# Substitutions in a minibinder against a WXG100 family protein

The target was a WXG100 family type VII secretion target from Lachnospiraceae.

Target sequence: MAKKITVTTQSLRSKKSNLENKNQQLSNKISKLVEAEAKLNQQWDGEANDKFHAAFNADKAKMDKFHAAIQKYCTSLENIIKQYEKTEQANAQIASKRTYH

Starting binder sequence: SMAKEAFKAFKEIFIEFMELLKELVRMLPELVFSEEEREVIEEAEEIVDDQEDDLEETDEEFEEDEEEREERREDEEDDD

All structures and binding outcomes were computed rather than measured.

## Trial 1: F33V and I47H

Together, F33V and I47H were predicted to be tolerated, and the starting design remained the running best. In the binder's loop, valine kept the contact with target Y73 and added I80. On the second helix, histidine retained target K62 but lost isoleucine's contacts with D59 and M63. Gains and losses may have cancelled.

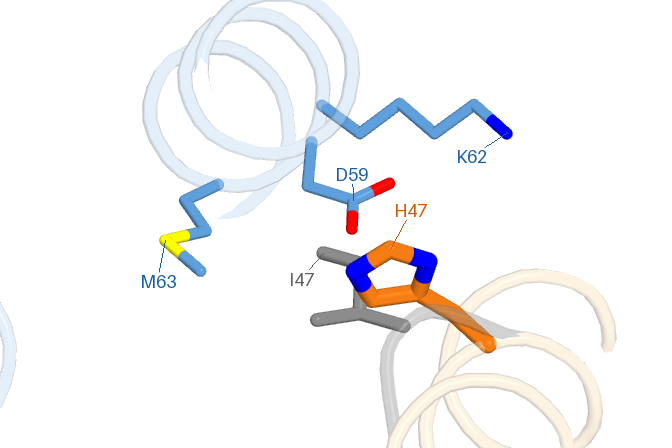
I47H beside target D59, K62 and M63, with the old side chain gray, the new one orange and target residues blue. Throughout, dashed lines are the polar contacts of just the one model drawn; the discussion ignores those that don't recur across predictions.

## Trial 2: L24D and D50A

The design with L24D and D50A ranked lower. On the binder's first helix, L24 had rested against target L19, K22, L26 and F66; aspartate lost both leucines. Alanine at 50 removed a salt bridge to target K62. Either a charge in hydrophobic surroundings or the missing ion pair could have been responsible.

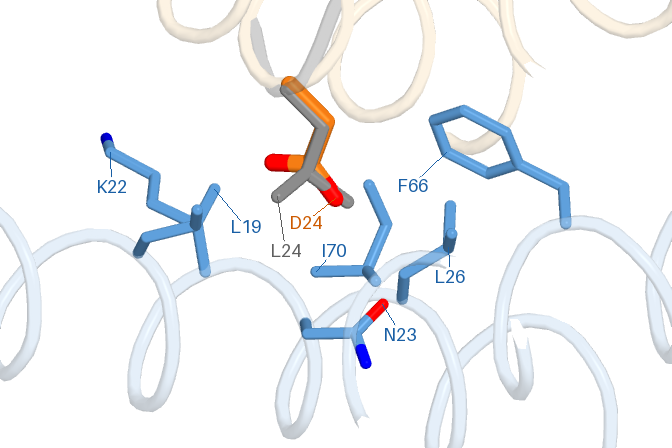
L24D among target L19, K22, N23, L26, F66 and I70.

## Trial 3: F33R

Predicted affinity decreased with F33R. Phenylalanine had lain against target Y73, whereas arginine only grazed Y84, and binder V25 lost contact with target F66. A long, positively charged side chain may have suited this loop position poorly.

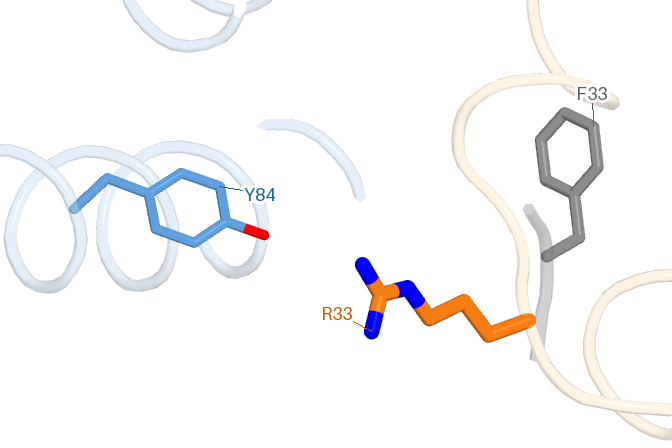
F33R near target Y84, with the old binder laid onto the new pose.

## Trial 4: A44R and E61A

A44R with E61A left the ranking about level and was not kept. On the second helix, arginine touched target F66 as alanine had, suggesting room for a longer side chain. E61A removed only glancing contacts with target W44 and A48.

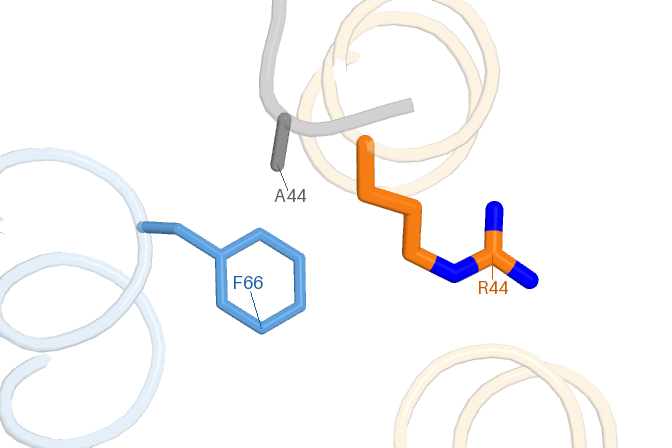
A44R beside target F66.

## Trial 5: F14E

F14E was predicted to be tolerated, without displacing the running best. Glutamate preserved the first helix's contact with target L33, although it brought a like charge near target D59. The aromatic ring therefore appeared dispensable.

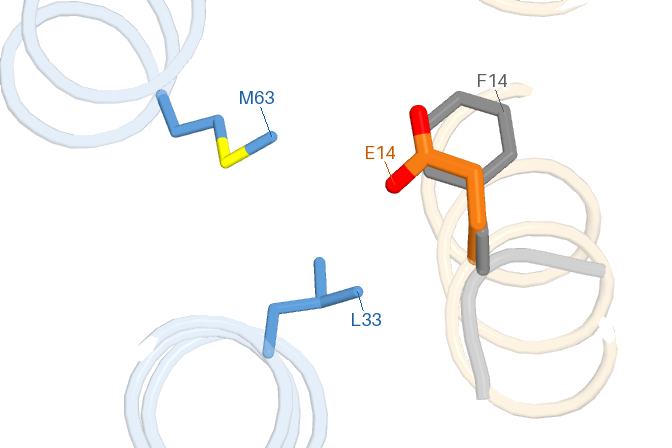
F14E beside target L33 and M63.

## Trial 6: I13K and E66M

I13K with E66M outperformed the starting design in silico and became the running best. Binder I13 had touched target K29, K32 and L33; lysine kept only L33. Late in the second helix, methionine brushed target W44, where glutamate had made no lasting contact.

Elsewhere, binder E61 gained a salt bridge to target K51, and binder R69 a hydrogen bond to the backbone of target D45. Closer engagement at this end may have helped, but neither substitution could be credited alone.

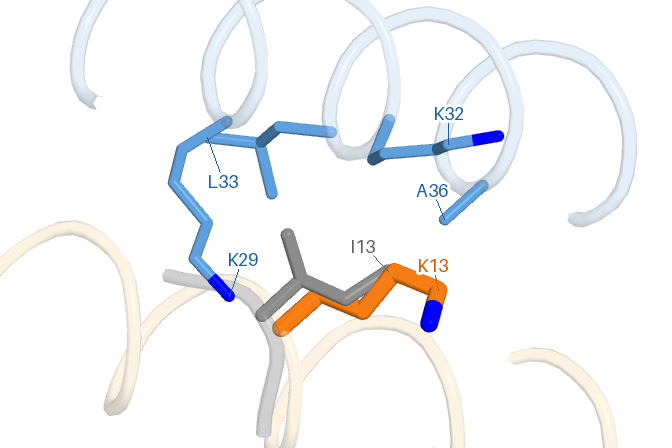
I13K beside target K29, K32, L33 and A36.

## Trial 7: L21I and L24M

Predicted affinity was essentially unchanged by L21I and L24M, and neither was retained. Isoleucine at 21 kept target F66 but lost L26, while methionine at 24 preserved all of leucine's partners. This hydrophobic patch seemed to accept modest changes of shape.

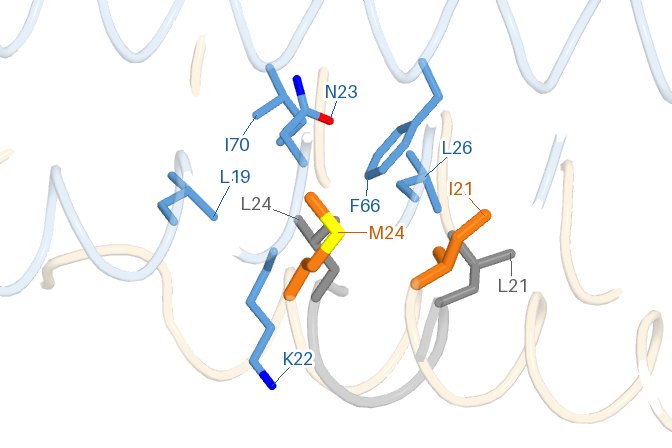
L24M and L21I among target L19, K22, N23, L26, F66 and I70.

## Trial 8: F17Y

F17Y was predicted to be advantageous and joined the running best. In the middle of the first helix, tyrosine stayed against target L26, I30, L33 and M63 but no longer touched K29. Neighbouring contacts shifted: target L19 passed from binder L24 to L28, and binder L31 reached target K15. The added hydroxyl showed no hydrogen bond to the target, so the contacts did not clearly explain the gain.

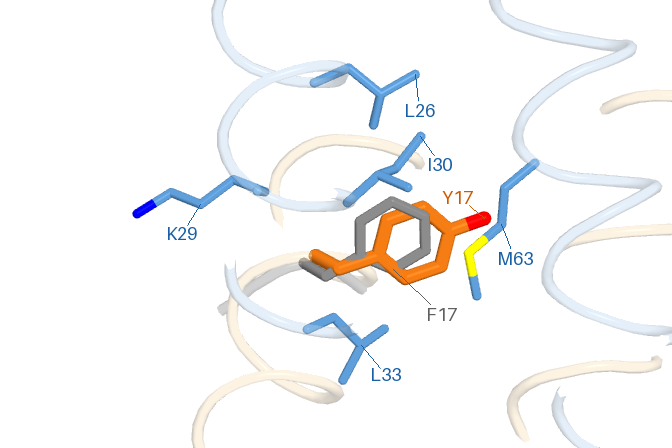
F17Y among target L26, K29, I30, L33 and M63.

## Trial 9: F14R and F33H

The combination of F14R and F33H was predicted to be damaging. Arginine at 14 only skimmed target L33, against which phenylalanine had rested, and histidine at 33 lost faint contacts with target Y73 and L77. Both substitutions reduced hydrophobic contact, but their effects could not be separated.

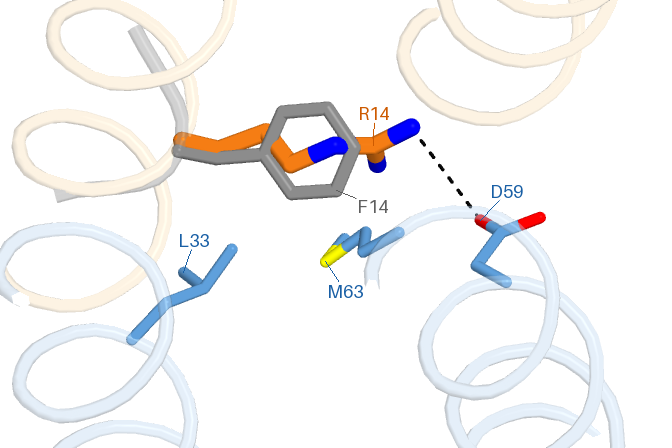
F14R near target L33, D59 and M63.

## Trial 10: F14H

F14H ranked alongside the running best and was not adopted. Histidine maintained the contact with target L33. As with glutamate earlier, a more polar side chain appeared able to stand in for phenylalanine here.

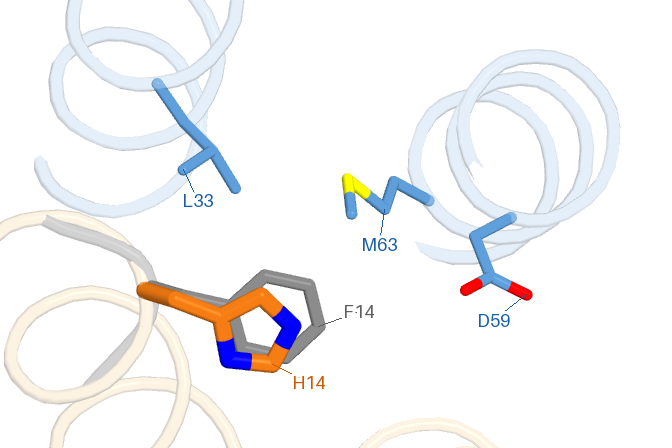
F14H near target L33, D59 and M63.

## Trial 11: E16S and F33S

E16S and F33S were predicted to be tolerated together, leaving the running best unchanged. Serine at 16 replaced a salt bridge to target K29 with a hydrogen bond. Serine at 33 gave up light contacts with target Y73 and L77, suggesting that the loop did not require a ring. A new salt bridge from binder E57 to target K51 may have offset some loss.

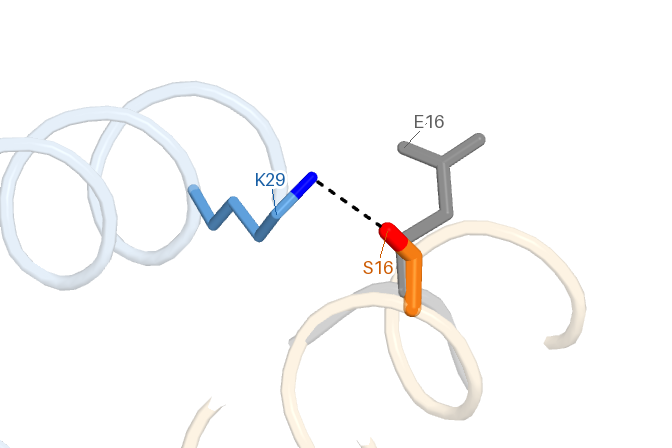
E16S beside target K29.

## Trial 12: L28M and M66E

L28M with M66E underperformed in silico. Near the end of the first helix, methionine kept target L19 and I70 and exchanged F66 for Y73. Restoring glutamate at binder position 66 removed the light touch on target W44. Either change could have carried the cost.

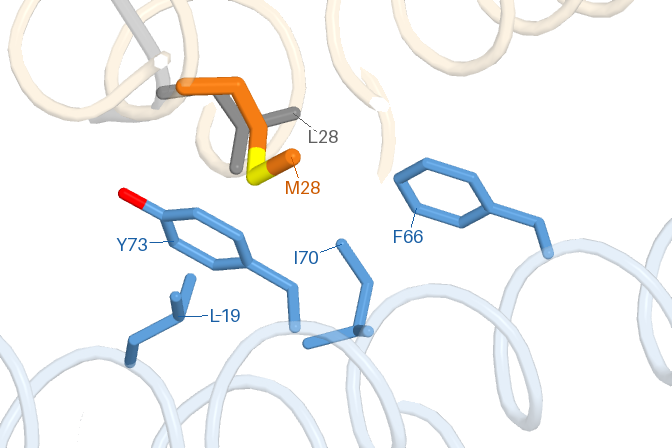
L28M among target L19, F66, I70 and Y73.

## Trial 13: L31V

L31V made little difference to predicted affinity and was not carried forward. Valine kept target K15 and Y73 and added L77. The hydrogen bond to target Y73 also survived, plausibly because it came from the binder's backbone.

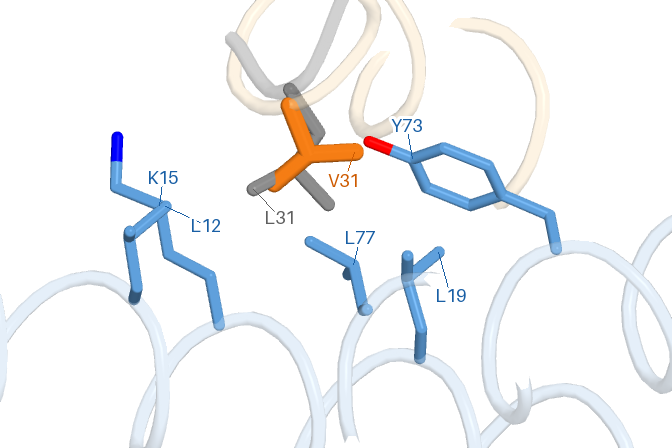
L31V among target L12, K15, L19, Y73 and L77.

## Trial 14: D53E and M66E

Pairing D53E with M66E was predicted to destabilize the complex. Neither acid at binder position 53 made a lasting target contact, while M66E again lost target W44. Both designs with this reversal had ranked lower, suggesting that methionine suited the tryptophan's neighbourhood better than a carboxylate, although M66E was never tested alone.

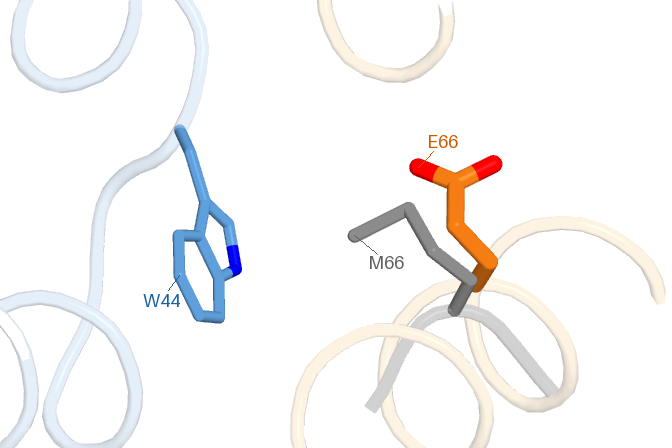
M66E near target W44.

## Trial 15: F10L and E16D

With F10L and E16D, predicted affinity decreased. Binder F10 had spanned target L33, A36, E37, L40, F52 and F56; the smaller leucine no longer reached L40 or F56. Aspartate at 16 kept the salt bridge to target K29. An underfilled hydrophobic pocket was thus the likelier cause, though not an isolated one.

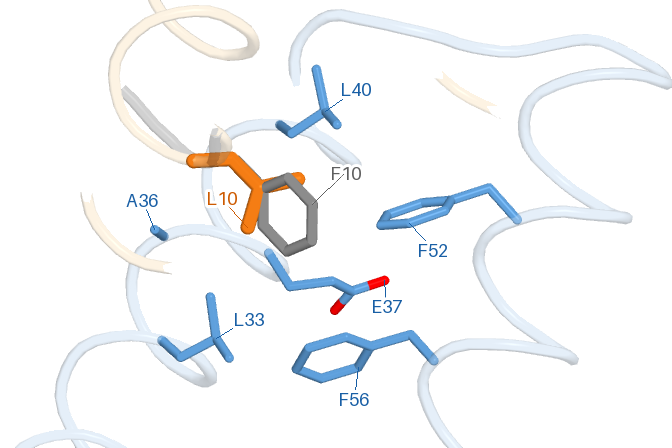
F10L among target L33, A36, E37, L40, F52 and F56.

## Trial 16: A3R and E37Q

A3R with E37Q ranked higher, and both entered the running best. Near the binder's amino terminus, alanine had touched only target Q43. Arginine also hydrogen-bonded to that residue's backbone and reached target W44, as its length and polar tip allowed. Glutamine at 37 stayed against target Y73, which gained a hydrogen bond from the backbone of binder L28. Either end of the interface could have supplied the benefit.

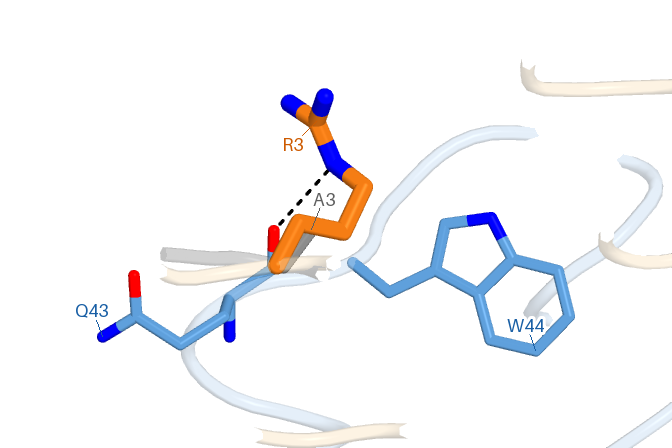
A3R beside target Q43 and W44.

## Trial 17: D54I

D54I was predicted to be damaging. On the second helix, aspartate had sat close to the like charge of target D59; isoleucine kept the contact without the charge. Binder Q51 shifted its hydrogen bond from the backbone of target D59 to the side chain. These contacts did not readily explain the decline, and removing an apparent repulsion was no guarantee of improvement.

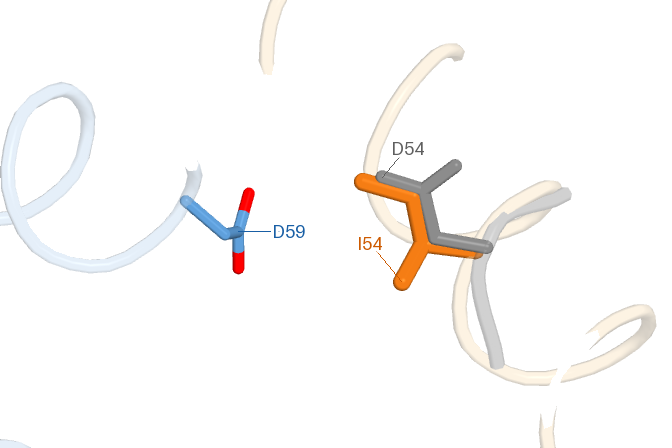
D54I beside target D59.

## The final design

The overall best design came from trial 16, carried A3R, I13K, F17Y, E37Q and E66M, and ranked far higher than the start. Its interface was confidently predicted.

Final binder sequence: SMRKEAFKAFKEKFIEYMELLKELVRMLPELVFSEEQREVIEEAEEIVDDQEDDLEETDEEFEEDMEEREERREDEEDDD

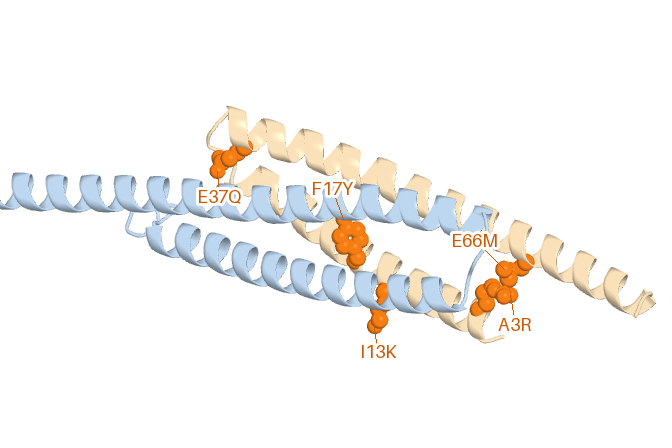
The whole final complex, with the target pale blue, the binder pale orange and side chains that differ from the start as orange spheres.

## What this target wants from a binder

The predictions favored a largely hydrophobic face along the binder's first helix: phenylalanine at 10 reaching target L40, F52 and F56, tyrosine at 17 against target L26, I30, L33 and M63, and nonpolar residues at 21, 24 and 28 covering the patch around target F66 and I70. Binder acids at 16, 23, 30 and 50 paired with target K29, K22, K15 and K62, respectively, although serine was tolerated at 16.

Higher-ranking designs also placed arginine at 3 and methionine at 66 toward target W44, with lysine at 13 and glutamine at 37, though these arrived in pairs. Binder positions 14, 31, 44 and 47 accepted alternatives.

The predictions argued against arginine at 33 and isoleucine at 54. Less directly, paired substitutions favored keeping the large ring at 10, retaining the acid at 50, and avoiding acids at 24 and 66.